Antibody Fv variants against a helix-turn-helix domain protein

The target was a helix-turn-helix domain protein with this sequence: MRSDAFIHDLIDWIDNNIEGRLDLDTVSERAGYSKWHLQRMFKEHTGYPLGEYIRSQKLKKSADRLTTSNEPILNVAISLGFDSQQSFNRSFKRQFGKAPGAWRRSVVQQHSKSLQS

The starting antibody Fv, numbered sequentially along each chain, was: VH: EVQLVESGGGLVQPGGSLRLSCAASGFPFRVFSMNWVRQAPGKGLEWVGEIKAPMYLYTTHYAESVKGRFTISRDDSKNSLYLQMNSLKTEDTAVYYCARTDRHTFFYGLMSNSIGPWGQGTTVTVSS VL: DIVMTQTPLSLSVTPGQPASISCKSSQSLVNSNGKNLLNWVLQKPGQSPQRLIYEASNRDSGVPDRFSGSGSGTDFTLKISRVEAEDVGVYYCMQTLDLVTFGQGTKLEIK

Co-folded model of the target and the binder:
Amino acid sequence: MRSDAFIHDLIDWIDNNIEGRLDLDTVSERAGYSKWHLQRMFKEHTGYPLGEYIRSQKLKKSADRLTTSNEPILNVAISLGFDSQQSFNRSFKRQFGKAPGAWRRSVVQQHSKSLQS
Amino acid sequence: EVQLVESGGGLVQPGGSLRLSCAASGFPFRVFSMNWVRQAPGKGLEWVGEIKAPMYLYTTHYAESVKGRFTISRDDSKNSLYLQMNSLKTEDTAVYYCARTDRHTFFYGLMSNSIGPWGQGTTVTVSS
Amino acid sequence: DIVMTQTPLSLSVTPGQPASISCKSSQSLVNSNGKNLLNWVLQKPGQSPQRLIYEASNRDSGVPDRFSGSGSGTDFTLKISRVEAEDVGVYYCMQTLDLVTFGQGTKLEIK
Repeated sequence: MRSDAFIHDLIDWIDNNIEGRLDLDTVSERAGYSKWHLQRMFKEHTGYPLGEYIRSQKLKKSADRLTTSNEPILNVAISLGFDSQQSFNRSFKRQFGKAPGAWRRSVVQQHSKSLQS
Repeated sequence: EVQLVESGGGLVQPGGSLRLSCAASGFPFRVFSMNWVRQAPGKGLEWVGEIKAPMYLYTTHYAESVKGRFTISRDDSKNSLYLQMNSLKTEDTAVYYCARTDRHTFFYGLMSNSIGPWGQGTTVTVSS
Repeated sequence: DIVMTQTPLSLSVTPGQPASISCKSSQSLVNSNGKNLLNWVLQKPGQSPQRLIYEASNRDSGVPDRFSGSGSGTDFTLKISRVEAEDVGVYYCMQTLDLVTFGQGTKLEIK
């Protein structure tokens, strides 16, 4: 039995299915484990609470969308299943060091300078 | 069992270049940030730099002593960490270790980080 | 950079006796969670480094309970209640709050 192989496959699936309102319930149903058992297994192998891992992947996807579109920040947050823009902004800043608006501006400014050179 | 195996060390002249590799196994490599740490002969440990996991967009940070000369990269499909060393100096002579960032205590989405486990090291000698 | 200062830099201990190593940081190591991001690392002769203590006082898996860490803010201590021959090596404190920096190391020898 290879629980590390199972966790590796789960991570790959989460990363490739981080769309819409993916949540712990959906992941546990897919995995065929209770939420409690899955969370314990996941944390033991990765050091992350599973919910935090899912949130971190959503934030990664949001950072890409903020730089590749002009979508309102609230729309990006809601489309990825965040309950409020306040929660999204706080989590985003924690992960990337900047609030979402500042992030978008810094990447757009960097892109413009690169094109000018 | 977590394993980290460094390779690519050797003898190189000042101003030269060398690329180190670290092969990882026994853990889901792509969820962890990774570090390089070095130790000059008879000296203490010195952190060289880090590359964060993909969820942090592969952000890198370097010790001032190597900034602009060293580049850390990773290939998550090969479970591999790399250190590209350019413009090498005699002061860069050291054993180079790769090490994983460990995560501990969770509190409101905040994690405390540490370094470990470590590899066995690969030796780089920069000399004329 | 956060500067880490260890004392003493060398320690010679009779087997069975206690040992104490001090580590001071140039600024507080407390993160936003109230955790002290101070670690203790041992490098035994001819071996790669291994972590002993994380978050100032938590022993890593497999570390004997004769090792204990304490302190907060800028002042930290590693204690070995009874030194054994296998404890020989160089002990480093390591901060992970803002990038990573090590103390100079404390060489522990048996006399």

All structures and effects on binding described here were computed, and none was measured.

The first variant, heavy-chain R103→S + G109→L in CDR-H3, ranked far worse than the start, which remained the incumbent. Heavy-chain R103 had rested against target Y48 and hydrogen-bonded to it, while G109 had only grazed target E52 and R94. The variant could not be placed reliably on the target. Lost packing at position 103 or crowding at 109 might have been responsible, but their effects could not be separated.

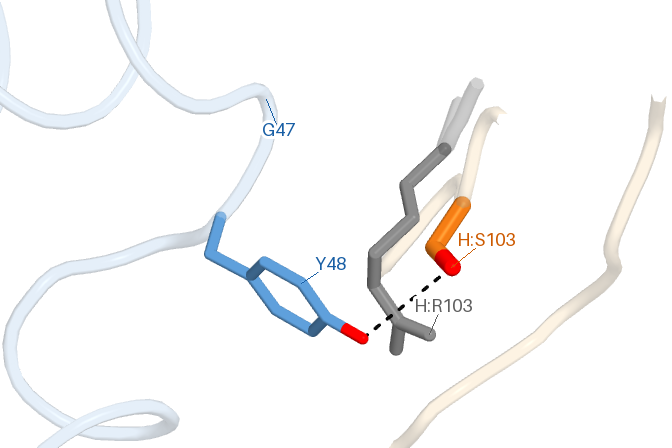
Heavy-chain R103→S, with the old side chain in gray, the new one in orange and target G47 and Y48 in blue. Throughout, dashed lines are the polar contacts of just the one model drawn; the text goes by what most predictions agree on, which may be fewer bonds.

Heavy-chain P54→D in CDR-H2 ranked better and became the incumbent. The proline had hardly reached target K60, whereas the aspartate formed a salt bridge with it. That pairing probably outweighed the cost of bringing a negative charge close to target D15. Elsewhere, heavy-chain P28 gained contact with target T46.

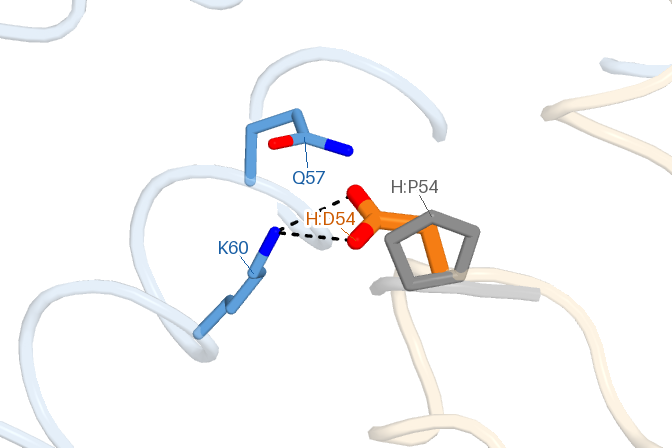
Heavy-chain P54→D with target Q57 and K60.

In CDR-H1, heavy-chain P28→L was computed to be unfavorable and was dropped. Proline had lain against target I11, H45 and T46, and leucine lost H45. Nearby, heavy-chain V31 parted from target I11, and heavy-chain R30 lost its salt bridge to target D12. New contacts with target G47 and E52 did not compensate, suggesting that the compact, rigid proline helped seat the loop.

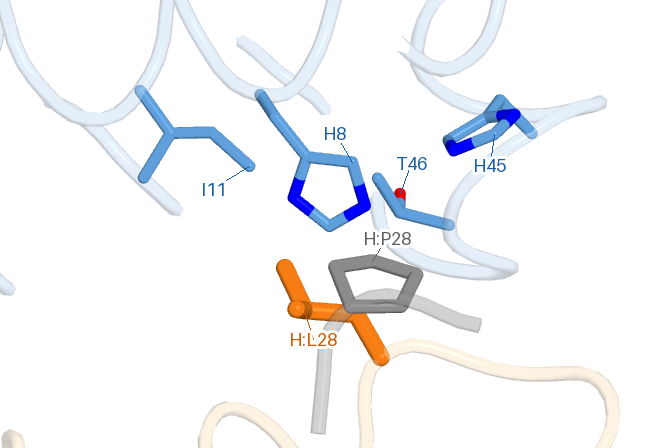
Heavy-chain P28→L with target H8, I11, H45 and T46.

Heavy-chain F106→D in CDR-H3 was expected to help and was carried forward. The phenylalanine had covered the target loop formed by G47, Y48 and P49, while the aspartate merely brushed target K43. Its neighbor, heavy-chain T105, now packed against target K43, made a backbone hydrogen bond with it and hydrogen-bonded to the backbone of target G47. The benefit may have come from this rearrangement, perhaps aided by an acidic group near the lysine.

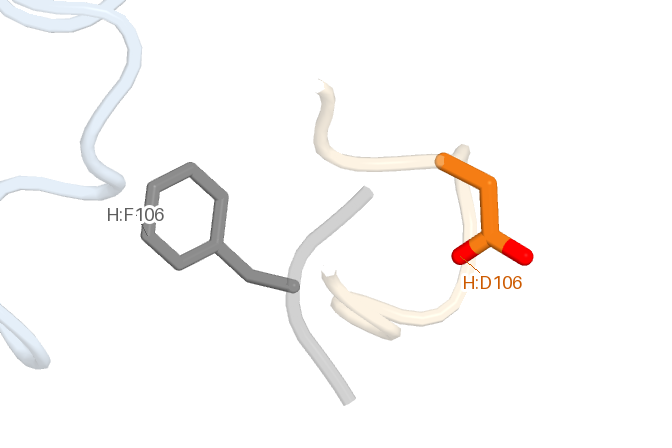
Heavy-chain F106→D, with the old binder laid onto the new pose and no target residue near enough to be drawn.

Repeated on the new incumbent, heavy-chain P28→L again ranked worse and was not kept. Proline had touched target I11 and H45, but leucine lay against T46 instead. Heavy-chain V31 once more lost target I11, and heavy-chain T105 lost its backbone hydrogen bond with target K43. The recurring loss at I11 suggested that leucine disturbed the placement of neighboring residues.

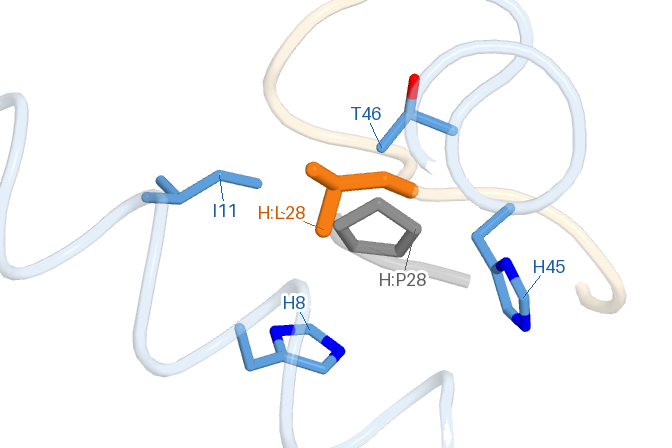
Heavy-chain P28→L beside target H8, I11, H45 and T46.

The CDR-H3 replacement heavy-chain M111→Q ranked about the same, so methionine stayed. It had packed against target Y48, whereas the more polar glutamine only skimmed target P49 and E52. The methionine's contact therefore appeared to contribute little in this setting.

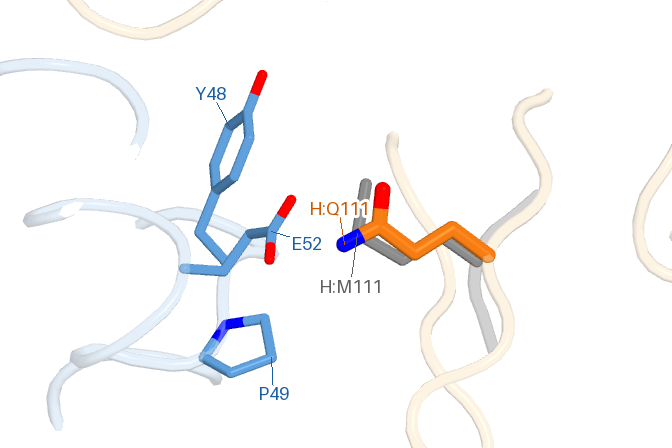
Heavy-chain M111→Q with target Y48, P49 and E52.

Heavy-chain R30→K in CDR-H1 was computed to be favorable and entered the incumbent. Arginine had formed salt bridges with target D12 and D15, and lysine kept only the pairing with D15. Elsewhere, heavy-chain R103 regained its hydrogen bond to target Y48. A positive charge facing D15 seemed sufficient, although the local contacts did not explain why lysine was preferred.

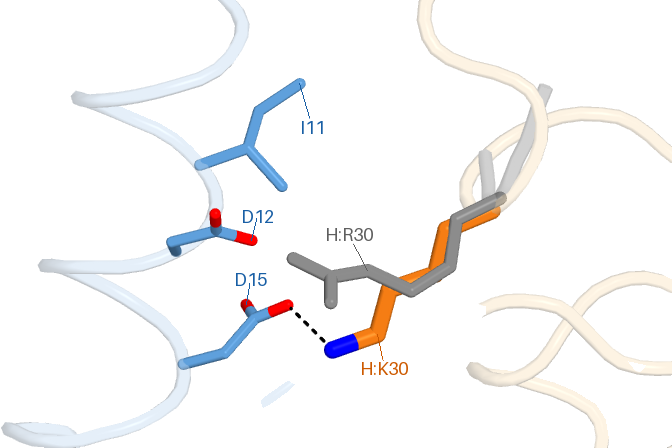
Heavy-chain R30→K with target I11, D12 and D15.

Heavy-chain R103→F was expected to make little difference and was not adopted. Arginine had lain against target G47 and Y48 and hydrogen-bonded to the latter. Phenylalanine kept only the packing against Y48, while heavy-chain M111 moved from target E52 to Y48. Position 103 apparently needed neither a charge nor a hydrogen bond when a nonpolar side chain could meet the tyrosine.

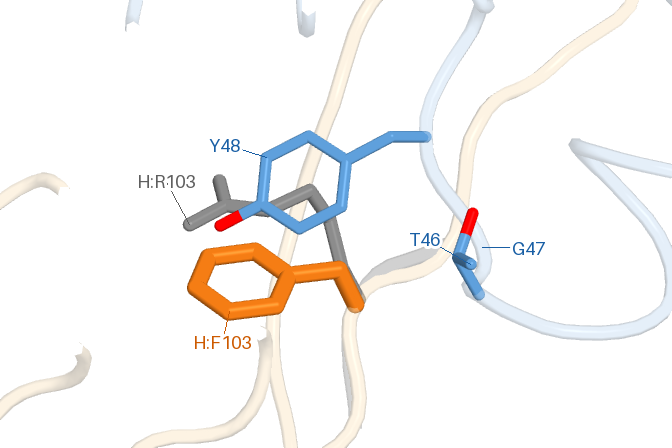
Heavy-chain R103→F with target T46, G47 and Y48.

With heavy-chain L57→I in CDR-H2, the ranking was essentially unchanged, and leucine was retained. Both isomers nestled against target K60, F96 and W103, though heavy-chain P28 lost contact with target H8 in the variant. This largely aromatic patch seemed to accept either branching pattern in a hydrophobic side chain of that size.

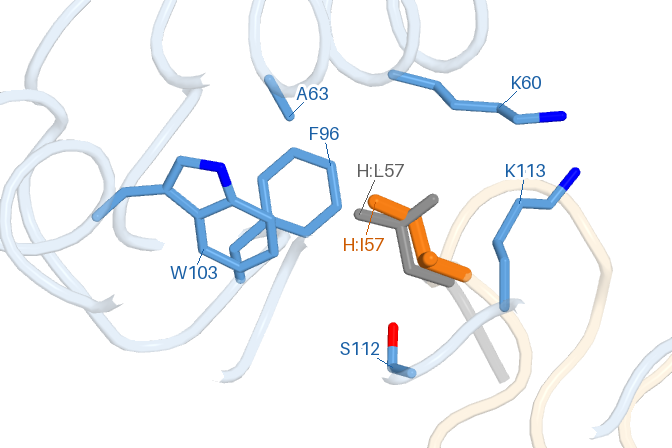
Heavy-chain L57→I with target residues including K60, A63, F96 and W103.

Heavy-chain T105→F in CDR-H3 was computed to be roughly neutral, leaving the incumbent in place. Threonine's hydrogen bonds with target K43 and G47 disappeared, along with its packing against K43. The ring kept contact with target P49 and added Y48, so new nonpolar contact may have offset the lost polar interactions.

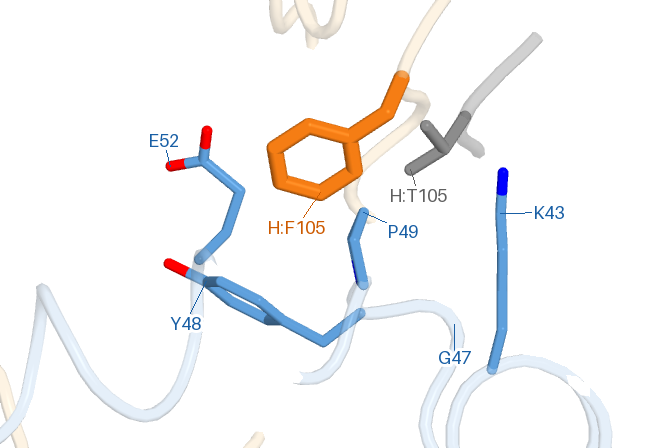
Heavy-chain T105→F with target K43, G47, Y48, P49 and E52.

In CDR-H2, heavy-chain Y56→R was expected to hurt and was set aside. Tyrosine had hydrogen-bonded to target Y48 and leaned on target Q95. Arginine stayed against Q95 and hydrogen-bonded to its backbone, but lost the link to Y48. Even a new salt bridge between heavy-chain R103 and target E52 did not compensate. The stiff aromatic ring may have fitted this site better than a flexible, charged chain.

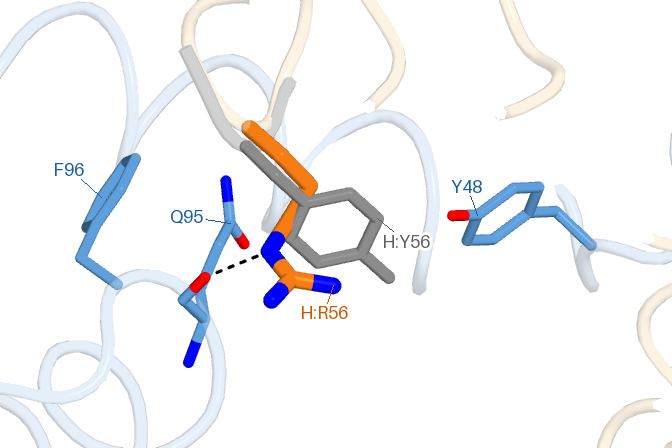
Heavy-chain Y56→R with target Y48, Q95 and F96.

The CDR-H3 pair heavy-chain R103→V + F107→D ranked better, and both replacements joined the incumbent. Valine preserved the packing against target G47 and Y48 without arginine's hydrogen bond. Heavy-chain F107 had made no consistent contact, while the aspartate just reached target K43. Heavy-chain M111 also gained contact with target Y48. Compact packing and a more negative loop near the lysine were both plausible contributors, but neither replacement was tested alone.

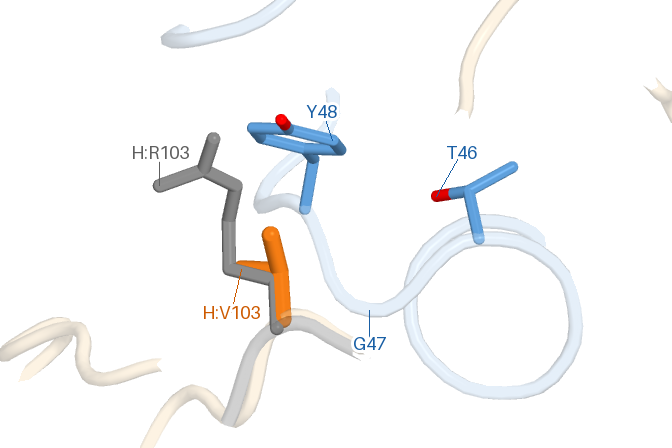
Heavy-chain R103→V with target T46, G47 and Y48.

Heavy-chain T105→Q was computed to be strongly unfavorable, so threonine stayed. Glutamine touched only target P49, giving up the interactions with K43 and G47, and heavy-chain V31 lost target T46. Phenylalanine had shed the same hydrogen bonds without penalty in an earlier incumbent, so their loss was an incomplete explanation. Glutamine probably suffered because it also lacked the ring's compensating contact with target Y48.

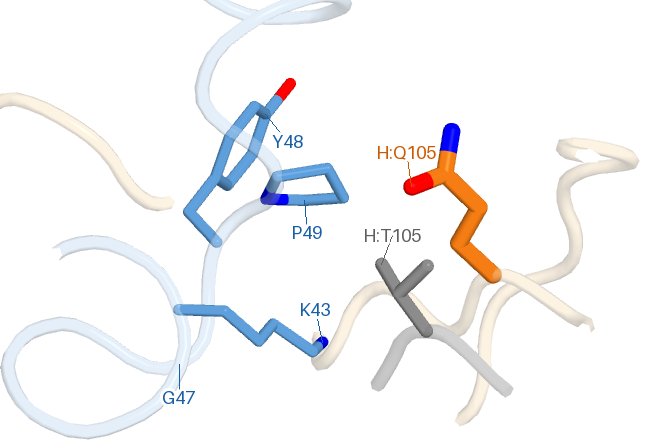
Heavy-chain T105→Q with target K43, G47, Y48 and P49.

The variant carrying heavy-chain V31→W in CDR-H1 ranked worse and was discarded. Tryptophan kept valine's contacts with target I11, T46 and Y53 and added F42 and Y48, but the antibody shifted on the target. Heavy-chain K30 lost its salt bridge to target D15, while heavy-chain P28 and F32 left target I11 and T46, respectively. The large ring appeared to gain its contacts by displacing the rest of the loop.

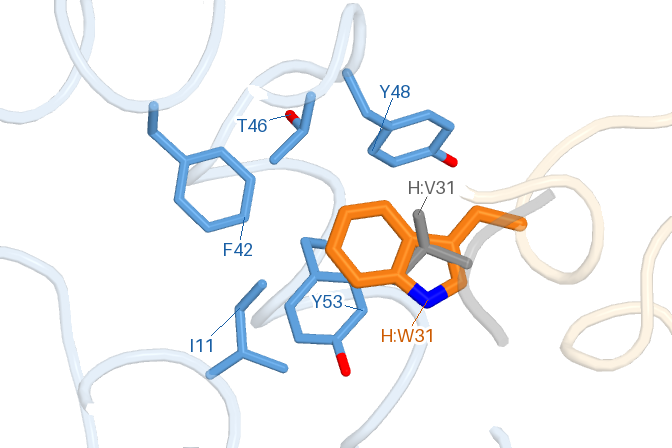
Heavy-chain V31→W with target I11, F42, T46, Y48 and Y53.

Little effect was expected from heavy-chain F27→V in CDR-H1, and it was not carried forward. Phenylalanine had only grazed target H8, and valine made no lasting contact, consistent with a peripheral position. The hydrogen bond from heavy-chain Y56 to target Y48 also vanished, as did the contact of heavy-chain M111 with target E52, suggesting that neither was essential.

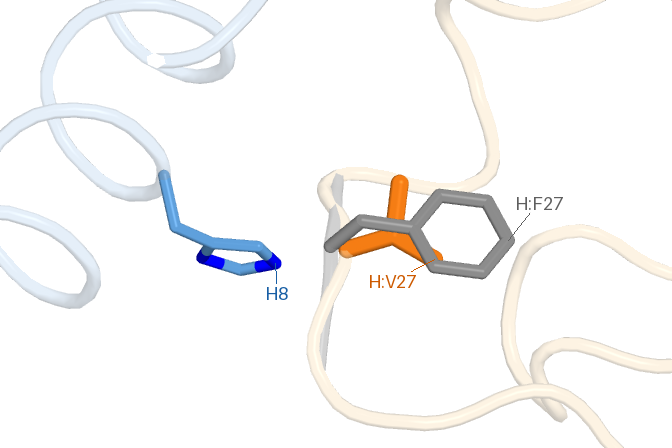
Heavy-chain F27→V with target H8.

Heavy-chain P28→Y ranked far worse than the incumbent and was rejected. Proline had sat against target H8 and I11, whereas tyrosine lay against I11 and T46. Heavy-chain K30 lost its salt bridge to target D15, and heavy-chain V31 lost target I11 and T46, although other residues gained contact with the target loop from G47 to P49. As with leucine, a larger residue lacking proline's backbone constraint seemed to unseat CDR-H1.

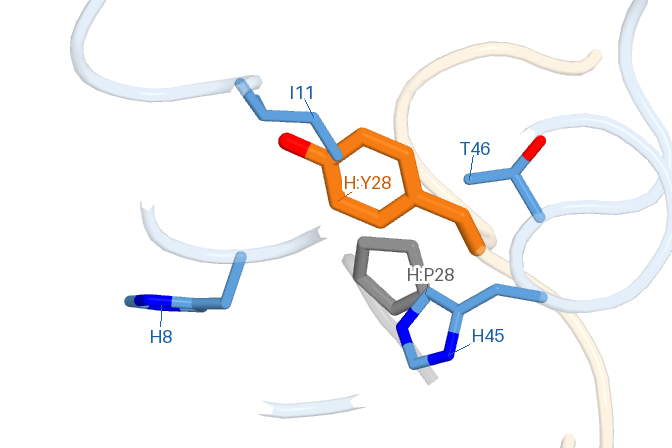
Heavy-chain P28→Y with target H8, I11, H45 and T46.

Heavy-chain Y56→G was computed to be unfavorable, and tyrosine was kept. Glycine gave up the hydrogen bond to target Y48 and the packing against Q95, leaving a faint contact with target F96. A new hydrogen bond from heavy-chain D54 to target Q57 did not make up the difference. Together with the arginine result, this suggested that the shape and packing of the whole tyrosine mattered.

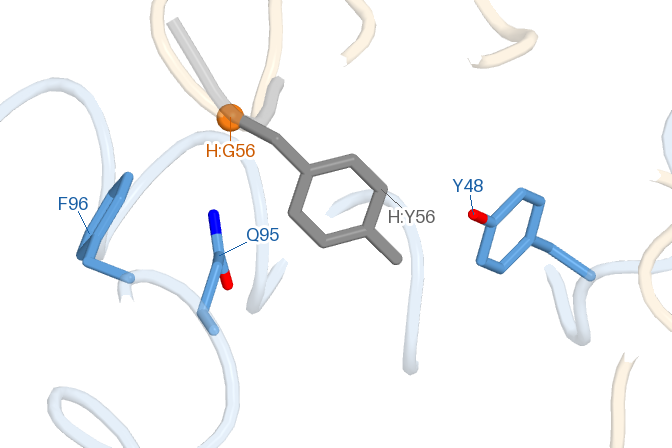
Heavy-chain Y56→G with target Y48, Q95 and F96.

The best design overall carried heavy-chain R30→K + P54→D + R103→V + F106→D + F107→D, with no light-chain replacements. It ranked far better than the start, and its interface was predicted with confidence.

Its sequence was: VH: EVQLVESGGGLVQPGGSLRLSCAASGFPFKVFSMNWVRQAPGKGLEWVGEIKADMYLYTTHYAESVKGRFTISRDDSKNSLYLQMNSLKTEDTAVYYCARTDVHTDDYGLMSNSIGPWGQGTTVTVSS VL: DIVMTQTPLSLSVTPGQPASISCKSSQSLVNSNGKNLLNWVLQKPGQSPQRLIYEASNRDSGVPDRFSGSGSGTDFTLKISRVEAEDVGVYYCMQTLDLVTFGQGTKLEIK

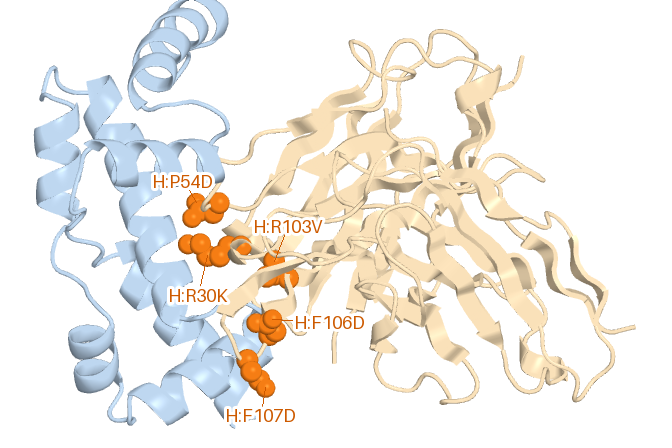
The whole final complex, with the target in pale blue, the binder in pale orange and side chains that differ from the start as orange spheres.

The predictions favored an interface carried by the heavy-chain loops. In CDR-H1, they favored proline at 28 against target H8 and I11, a small hydrophobic residue at 31 against target I11, T46 and Y53, and lysine at 30 opposite target D15. In CDR-H2, they favored aspartate at 54 opposite target K60 and tyrosine at 56 between target Y48 and Q95, and accepted leucine or isoleucine at 57 against target F96 and W103. Heavy-chain F32 touched target T46, and heavy-chain M55 lay against target Y48, Y53 and S56, but neither was varied.

In CDR-H3, the preferred arrangement placed valine at 103 against target G47 and Y48 and aspartates at 106 and 107 near target K43, with the choices at 103 and 107 supported only as a pair. Heavy-chain position 105 accepted either a hydrogen-bonding threonine or a well-packed phenylalanine, and positions 27 and 111 tolerated the replacements tried. The heavy-chain changes predicted to be worth avoiding were larger residues at 28 or 31, arginine or glycine at 56, glutamine at 105, and serine at 103 combined with leucine at 109. Extra contacts from a bulky side chain were not expected to help when its neighbors lost their own.